The target is translation initiation factor IF-3 from Fusobacterium nucleatum subsp. nucleatum. Its binding site combines helical surfaces with neighboring strands and loops, and the binder is a helical, 64-residue minibinder. All structures and binding effects described here are computed, not measured.

Target sequence: MYFRTGFCLFYFFQWRCSVISDKTRINEKIRGKEFRIISFDGEQLGIMTAEQALNLASSQGYDLVEIAPSATPPVCKIMDYSKYKYEQTRKLKEAKKNQKQVVIKEIKVTARIDSHDLETKLNQVTKFLEKENKVKVTLVLFGREKMHANLGVTTLDEIAEKFSETAEVEKKYADKQKHLILSPKKVK

Starting binder sequence: PSKAERIIRMLRAMGIELSPKQEEQARKFIREILKENGDDDDDDDDMDQIIIQAKLYVEAMQAQ

In silico complex, binder last:
């Protein structure tokens, strides 16, 4: 830990706390007797101690990163970890953009929903599925309706049947709050 | 889908090709990371760090 000024200490400590949420062990945090070491260009350098590996990484201006702690012996790689994280975060962001993000829209129904309100809710479900969103249809029970949960399940079953051919339906009736998850079917 | 399955799907979306054996090894590694982090790590930033860590593991496994 390096201390030049009091202000730098505060910001450096706060940044370090954020990095600690990343459980990957690097540099002096690496613990153990022997490690398999991979160079920055992918060449396997054999088995050495943490001290030898850290000295090698430091002499090249790189980090020692523990990438496979459960291996026997654990595996470390010499690399610029900050640069790797930055580049992979960007690649991950692009992959998420190219993968359509699935937004789950919630629609609530009651056990005694009348036919007009039900039709309105079904039209909303249809619209959300057309936009490639998942739909969560939640059964809400008020007061005396808690005594008639079977009526609510019948309503959910009716909804599931109506969408059985246009969506993939998951029934979550075991959960504390009974619901359906409707997923848009993909082009086969 | 489980957290581990979502992470595997994201690795494939990032261009990682996994054999069935490599996929099983990656799932075991991811489950160990998730066990250490607990259920409180549903934040998108925490999931991103797990994905990046898993990607680094898989890349090392494939280099051997």
């Amino acid at each position: 830990m390096y201390f030049r000024t009091g202000f730098c200490l505060f910001y450096f400590f706060q940044w370090r706390c954020s990095v600690i949420s990343d459980k990957t062990r690097i540099n002096e945090k690496i613990r153990g007797k022997e490690f398999r070491i991979i160079s920055f260009d992918g060449e396997q350098l054999g088995i050495m101690t943490a001290e030898q590996a850290l000295n090698l990484a430091s002499s090249q201006g790189y980090d020692l990163v523990e990438i496979a702690p459960s291996a026997t012996p654990p595996v470390c790689k010499i690399m610029d970890y900050s640069k790797y994280k930055y580049e992979q975060t960007r690649k991950l962001k692009e992959a998420k953009k190219n993968q359509k993000q699935v937004v789950i829209k919630e629609i609530k129904v009651t056990a005694r929903i009348d036919s007009h309100d039900l039709e309105t809710k079904l039209n909303q479900v249809t619209k959300f599925l057309e936009k490639e969103n998942k739909v969560k249809v939640t059964l809400v029970l008020f007061g005396r309706e808690k005594m008639h949960a079977n009526l609510g399940v019948t309503t959910l079953d009716e909804i599931a049947e109506k969408f059985s051919e246009t969506a993939e339906v998951e029934k979550k009736y075991a959960d504390k709050q009974k619901h359906l998850i409707l997923s848009p079917k993909k082009v086969k | 889908p489980s957290k581990a399955e979502r992470i595997i799907r994201m690795l494939r979306a990032m261009g990682i090709e996994l054999s069935p054996k490599q996929e099983e090894q990656a799932r075991k590694f991811i489950r160990e990371i998730l066990k250490e982090n607990g259920d409180d790590d549903d934040d998108d930033d925490d999931m991103d760090q797990i994905i990046i860590q898993a990607k680094l593991y898989v890349e090392a496994m494939q280099a051997q």

Each step modifies the parent sequence, meaning the best design up to that point. Substituted residues always belong to the binder, and the partners they contact belong to the target.

## Step 1: I52F

I52, in binder helix 3, packs against target Y84, Q88 and T89. I52F is predicted to destabilize the complex severely. Phenylalanine reaches K85 and L92, but binder E59 loses its hydrogen bond to Y84, suggesting that the ring disturbs the surrounding fit.

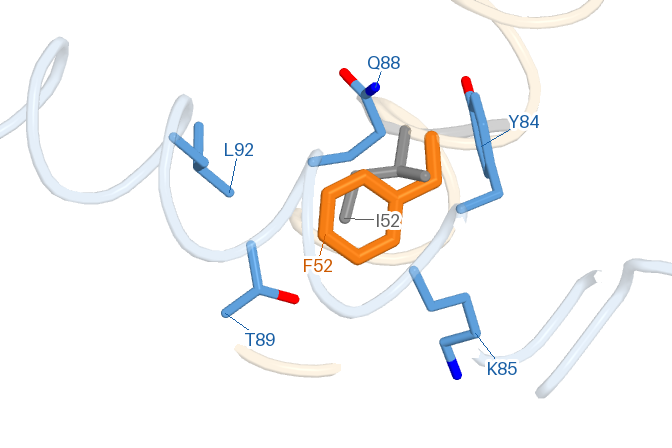
I52F with target Y84, K85, Q88, T89 and L92; close-ups show the old side chain in gray, the new in orange and target residues in blue. Throughout, dashed lines are the polar contacts of just the one model drawn; only those that persist from model to model count as bonds in the text.

## Step 2: N37Q/I51V/K55M

Loop residue N37 grazes K23. In helix 3, I51 packs against L92, while K55 hydrogen-bonds to Q88 near the like-charged K91. Predicted affinity is lower for N37Q/I51V/K55M. Q37, V51 and M55 rest against K23, L92 and Q88, respectively. Losing the Q88 hydrogen bond may outweigh relief of the repulsion, though no substitution is isolated.

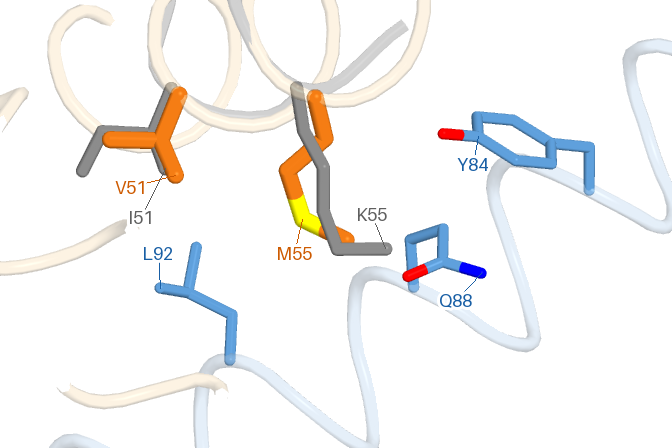
K55M and I51V with target Y84, Q88 and L92.

## Step 3: L56D

L56, in helix 3, contacts I67, M79 and Y84. With L56D, predicted affinity falls sharply, and no reliable binding arrangement emerges. Burying a carboxylate in this hydrophobic patch is probably too costly.

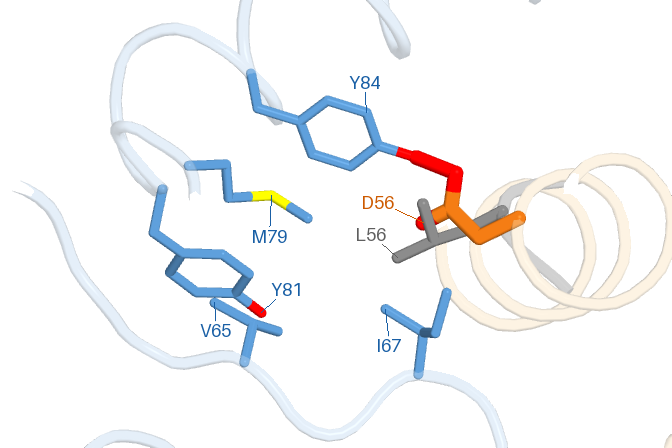
L56D with target V65, I67, M79, Y81 and Y84.

## Step 4: M10I

M10, in helix 1, lies against L92 and K96. M10I is predicted to destabilize the complex. Isoleucine only brushes L92 and Q99, although binder Q49 gains contact with S21. The shorter, branched side chain likely lacks methionine's reach.

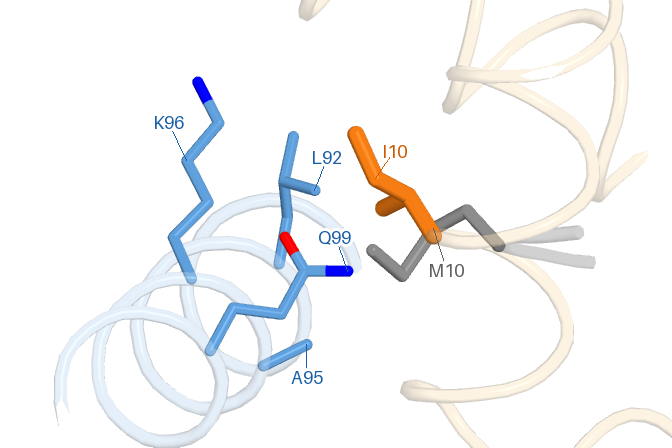
M10I with target L92, A95, K96 and Q99.

## Step 5: N37Q/K55E/A60R

N37 lightly contacts K23, K55 hydrogen-bonds to Q88, and A60, in helix 3, packs against I67. N37Q/K55E/A60R has much lower predicted affinity. Its placement is too uncertain to assign contacts. Arginine may crowd the I67 surface, but the charge reversal at position 55 could also contribute.

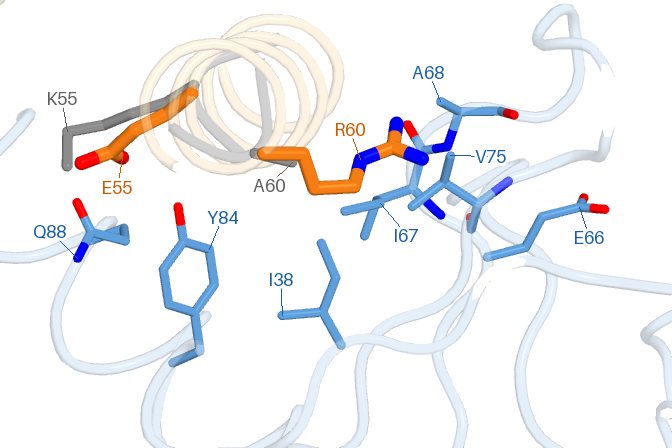
A60R and K55E overlaid on the parent's pose, with target I38, I67, Y84 and Q88.

## Step 6: A60S

A60S adds a hydroxyl to the methyl group touching I67. Predicted affinity is essentially unchanged. Serine skims I38, I67 and K77, so alanine's contact appears to contribute little.

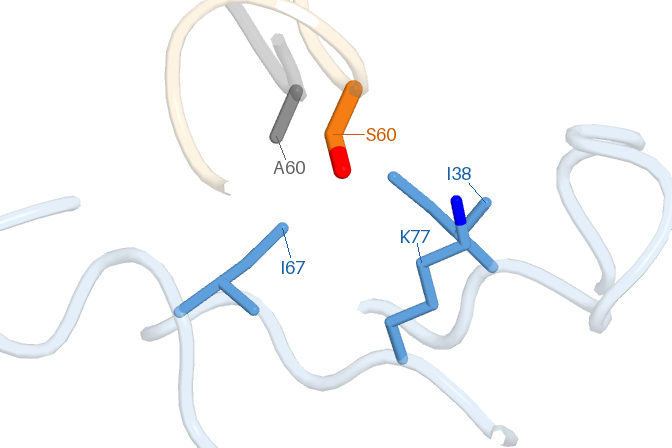
A60S with target I38, I67 and K77.

## Step 7: Q53R

Q53, in helix 3, hydrogen-bonds to target loop residue T24. Q53R is predicted to stabilize the complex and enters the parent sequence. Arginine packs against T24 without the hydrogen bond, and binder A60 loosens from I67. The positive charge may suit nearby target D22, although no salt bridge appears.

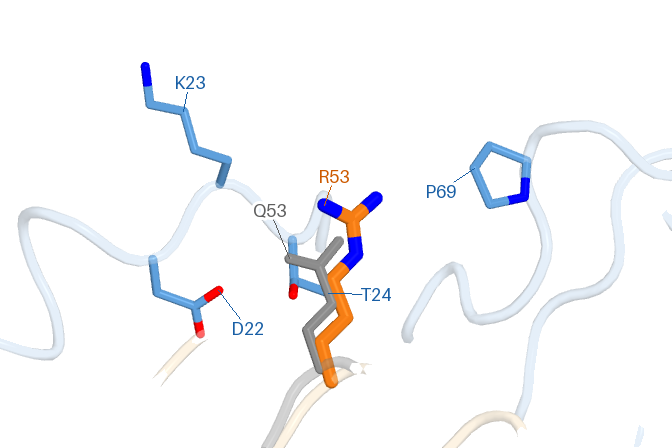
Q53R with target D22, K23, T24 and P69.

## Step 8: A13L

A13, in helix 1, makes marginal contact with A95 and Q99. A13L leaves predicted stability about the same. Leucine reaches Q99, but hydrophobic contact with this polar residue probably offers little.

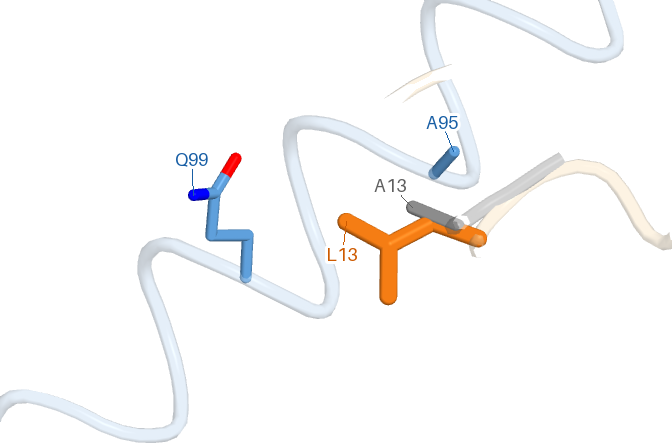
A13L with target A95 and Q99.

## Step 9: I52Y

I52Y replaces the isoleucine lying against Y84, Q88 and T89. A large drop in predicted affinity follows. Tyrosine hydrogen-bonds to T89 and reaches L92, yet no longer packs against Y84. As with phenylalanine, binder E59 loses its bond to Y84, again suggesting a poor fit for aromatic rings.

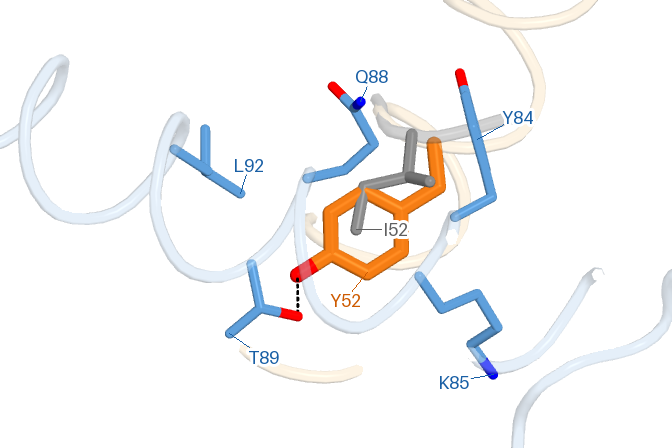
I52Y with target Y84, K85, Q88, T89 and L92.

## Step 10: D48N

D48, in helix 3, packs against L92 and forms a salt bridge with K96. D48N is predicted to be roughly neutral. Asparagine keeps the packing and hydrogen-bonds to K96, so a polar contact seems sufficient.

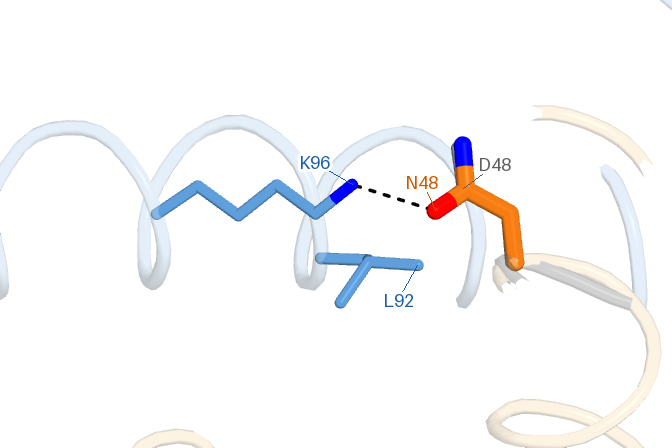
D48N with target L92 and K96.

## Step 11: R53E

R53E reverses the charge of the residue resting on T24. It is predicted to destabilize the complex strongly. Glutamate hydrogen-bonds to the K23 backbone but sits near acidic D22. Electrostatics would explain the predicted order here: arginine, then glutamine, then glutamate.

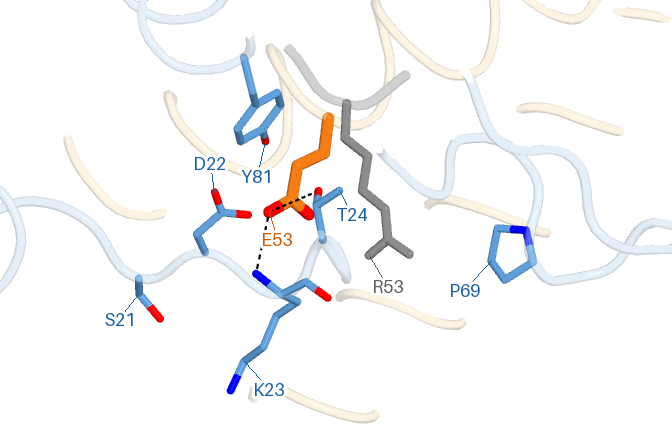
R53E with target D22, K23 and T24.

## Step 12: E59Y

E59, in helix 3, hydrogen-bonds to Y84. For E59Y, predicted affinity is lower. Tyrosine instead contacts I38 and K77, and the binder shifts, losing its M14 contact with K91 and Q49 bond to K85. New interactions, including a salt bridge from binder R53 to D22, apparently do not compensate.

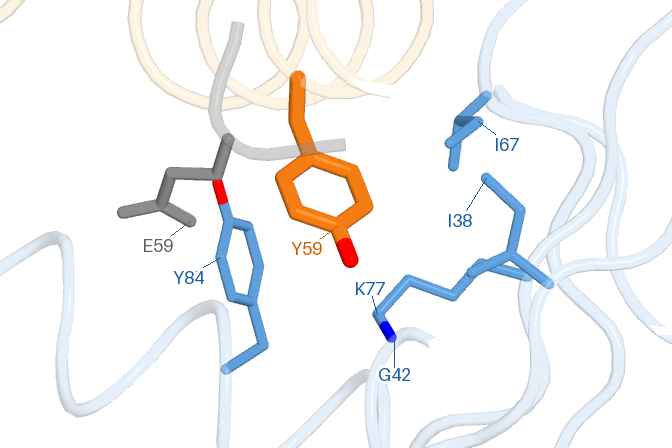
E59Y with target I38, I67, K77 and Y84.

## Step 13: D46T

D46, in helix 3, hydrogen-bonds to S21. D46T raises predicted affinity and joins Q53R in the parent sequence. Threonine makes only faint contact with S21, so the contacts do not explain the gain. Removing a charge from an acidic stretch of the binder may help.

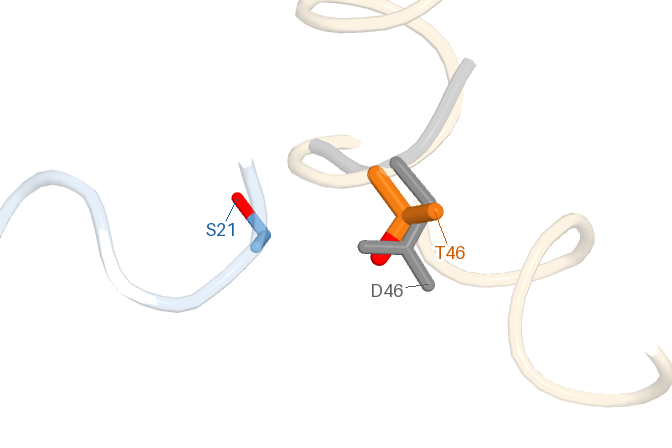
D46T with target S21.

## Step 14: M14F/D48Y/Q49R

M14, in helix 1, packs against K91 and L92, and D48 pairs with K96. Q49, in helix 3, contacts S21 and D22 and hydrogen-bonds to K85. M14F/D48Y/Q49R is predicted to destabilize the complex greatly. F14 and Y48 both touch L92, while R49 bonds to the I20 backbone. The original links to K91 and K85 and the D48 salt bridge disappear, though binder D44 now pairs with K96. Three larger side chains may crowd the interface, but their effects cannot be separated.

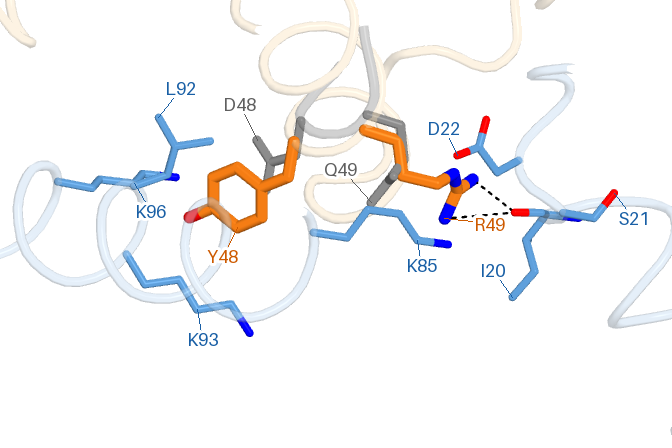
Q49R and D48Y with target I20, D22, K85, L92 and K96.

## Step 15: M14S

M14S shortens the side chain covering K91 and L92. Predicted affinity is far lower. Serine makes no persistent contact, and binder M10 also loses L92, suggesting that M14 anchors helix 1.

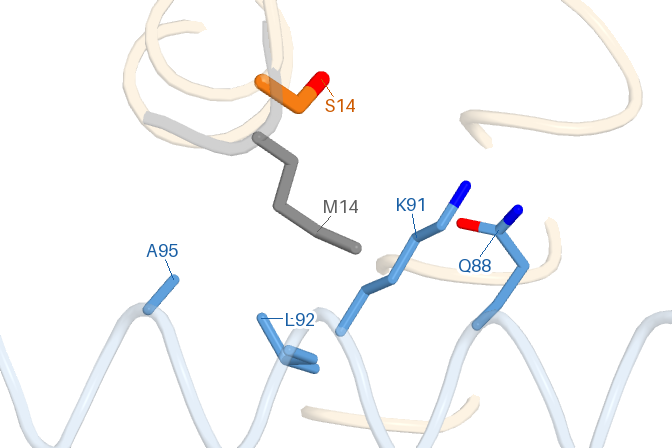
M14S with target Q88, K91, L92 and A95.

## Step 16: N37Y

In the current parent sequence, loop residue N37 packs against K23. N37Y makes little difference to predicted affinity. Tyrosine retains that contact and hydrogen-bonds to the S21 and K23 backbones, perhaps merely replacing bonds to water.

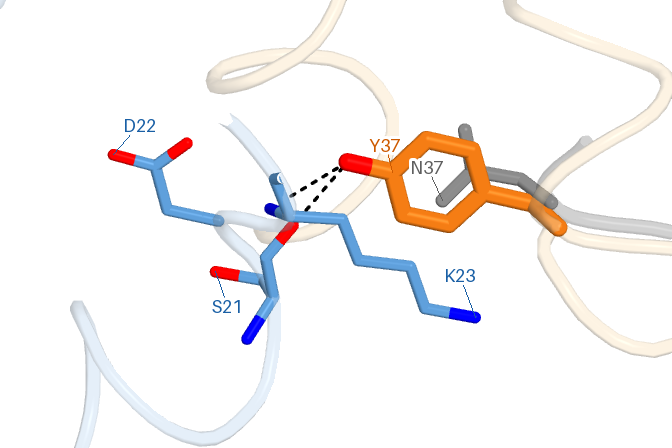
N37Y with target S21, D22 and K23.

## Step 17: N37Y/Q49N/A60V

N37 rests on K23, Q49 contacts S21, D22 and K85, and A60 grazes I38 and I67. N37Y/Q49N/A60V is predicted to stabilize the complex, and all three substitutions are kept. N49 retains the K85 hydrogen bond and adds bonds to S21 and the S18 backbone. V60 packs against I67 and Y37 against K23, while binder E32 loses its bond to S70. Since N37Y alone is neutral, the other two are plausible contributors, but neither is tested separately.

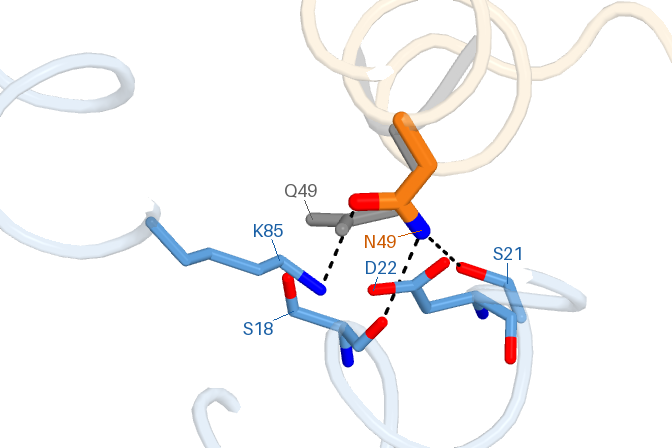
Q49N with target S18, S21, D22 and K85.

## Final design

The best design carries N37Y/D46T/Q49N/Q53R/A60V. Its predicted affinity is much higher than the starting binder's, and its interface is modelled with confidence.

Final binder sequence: PSKAERIIRMLRAMGIELSPKQEEQARKFIREILKEYGDDDDDDDTMDNIIIRAKLYVEVMQAQ

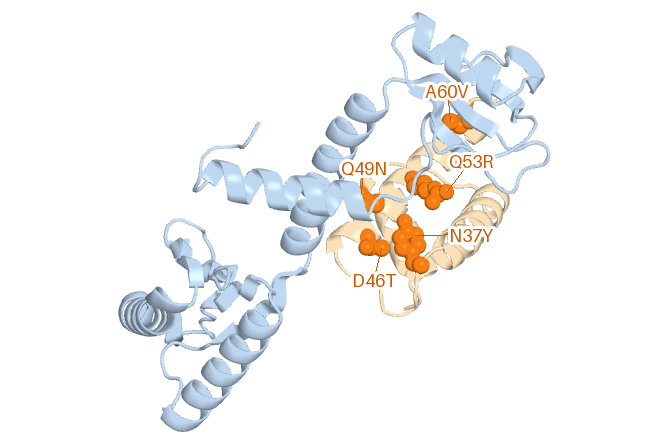
The final complex, with the target in pale blue, the binder in pale orange and side chains differing from the start as orange spheres.

## What the predictions favor

The predictions favor hydrophobic side chains of particular shapes at the core. Binder L56 covers target I67, M79 and Y84, I52 fits against Y84, Q88 and T89, and M10 and M14 reach L92. Aspartate at position 56, aromatic rings at 52, isoleucine at 10 and serine at 14 all lower predicted affinity.

Around this core, the predictions favor arginine at 53, near target D22, and strongly disfavor glutamate there. They also prefer threonine to aspartate at 46 and glutamate to tyrosine at 59, where it bonds to Y84. Position 48 accepts aspartate or asparagine opposite K96. Support for K55 bonding to Q88, N49 bonding to S18, S21 and K85, and V60 against I67 comes only from combined substitutions. Extra contacts at positions 13 and 37 bring no clear predicted gain alone, and bulk that disrupts existing contacts is best avoided.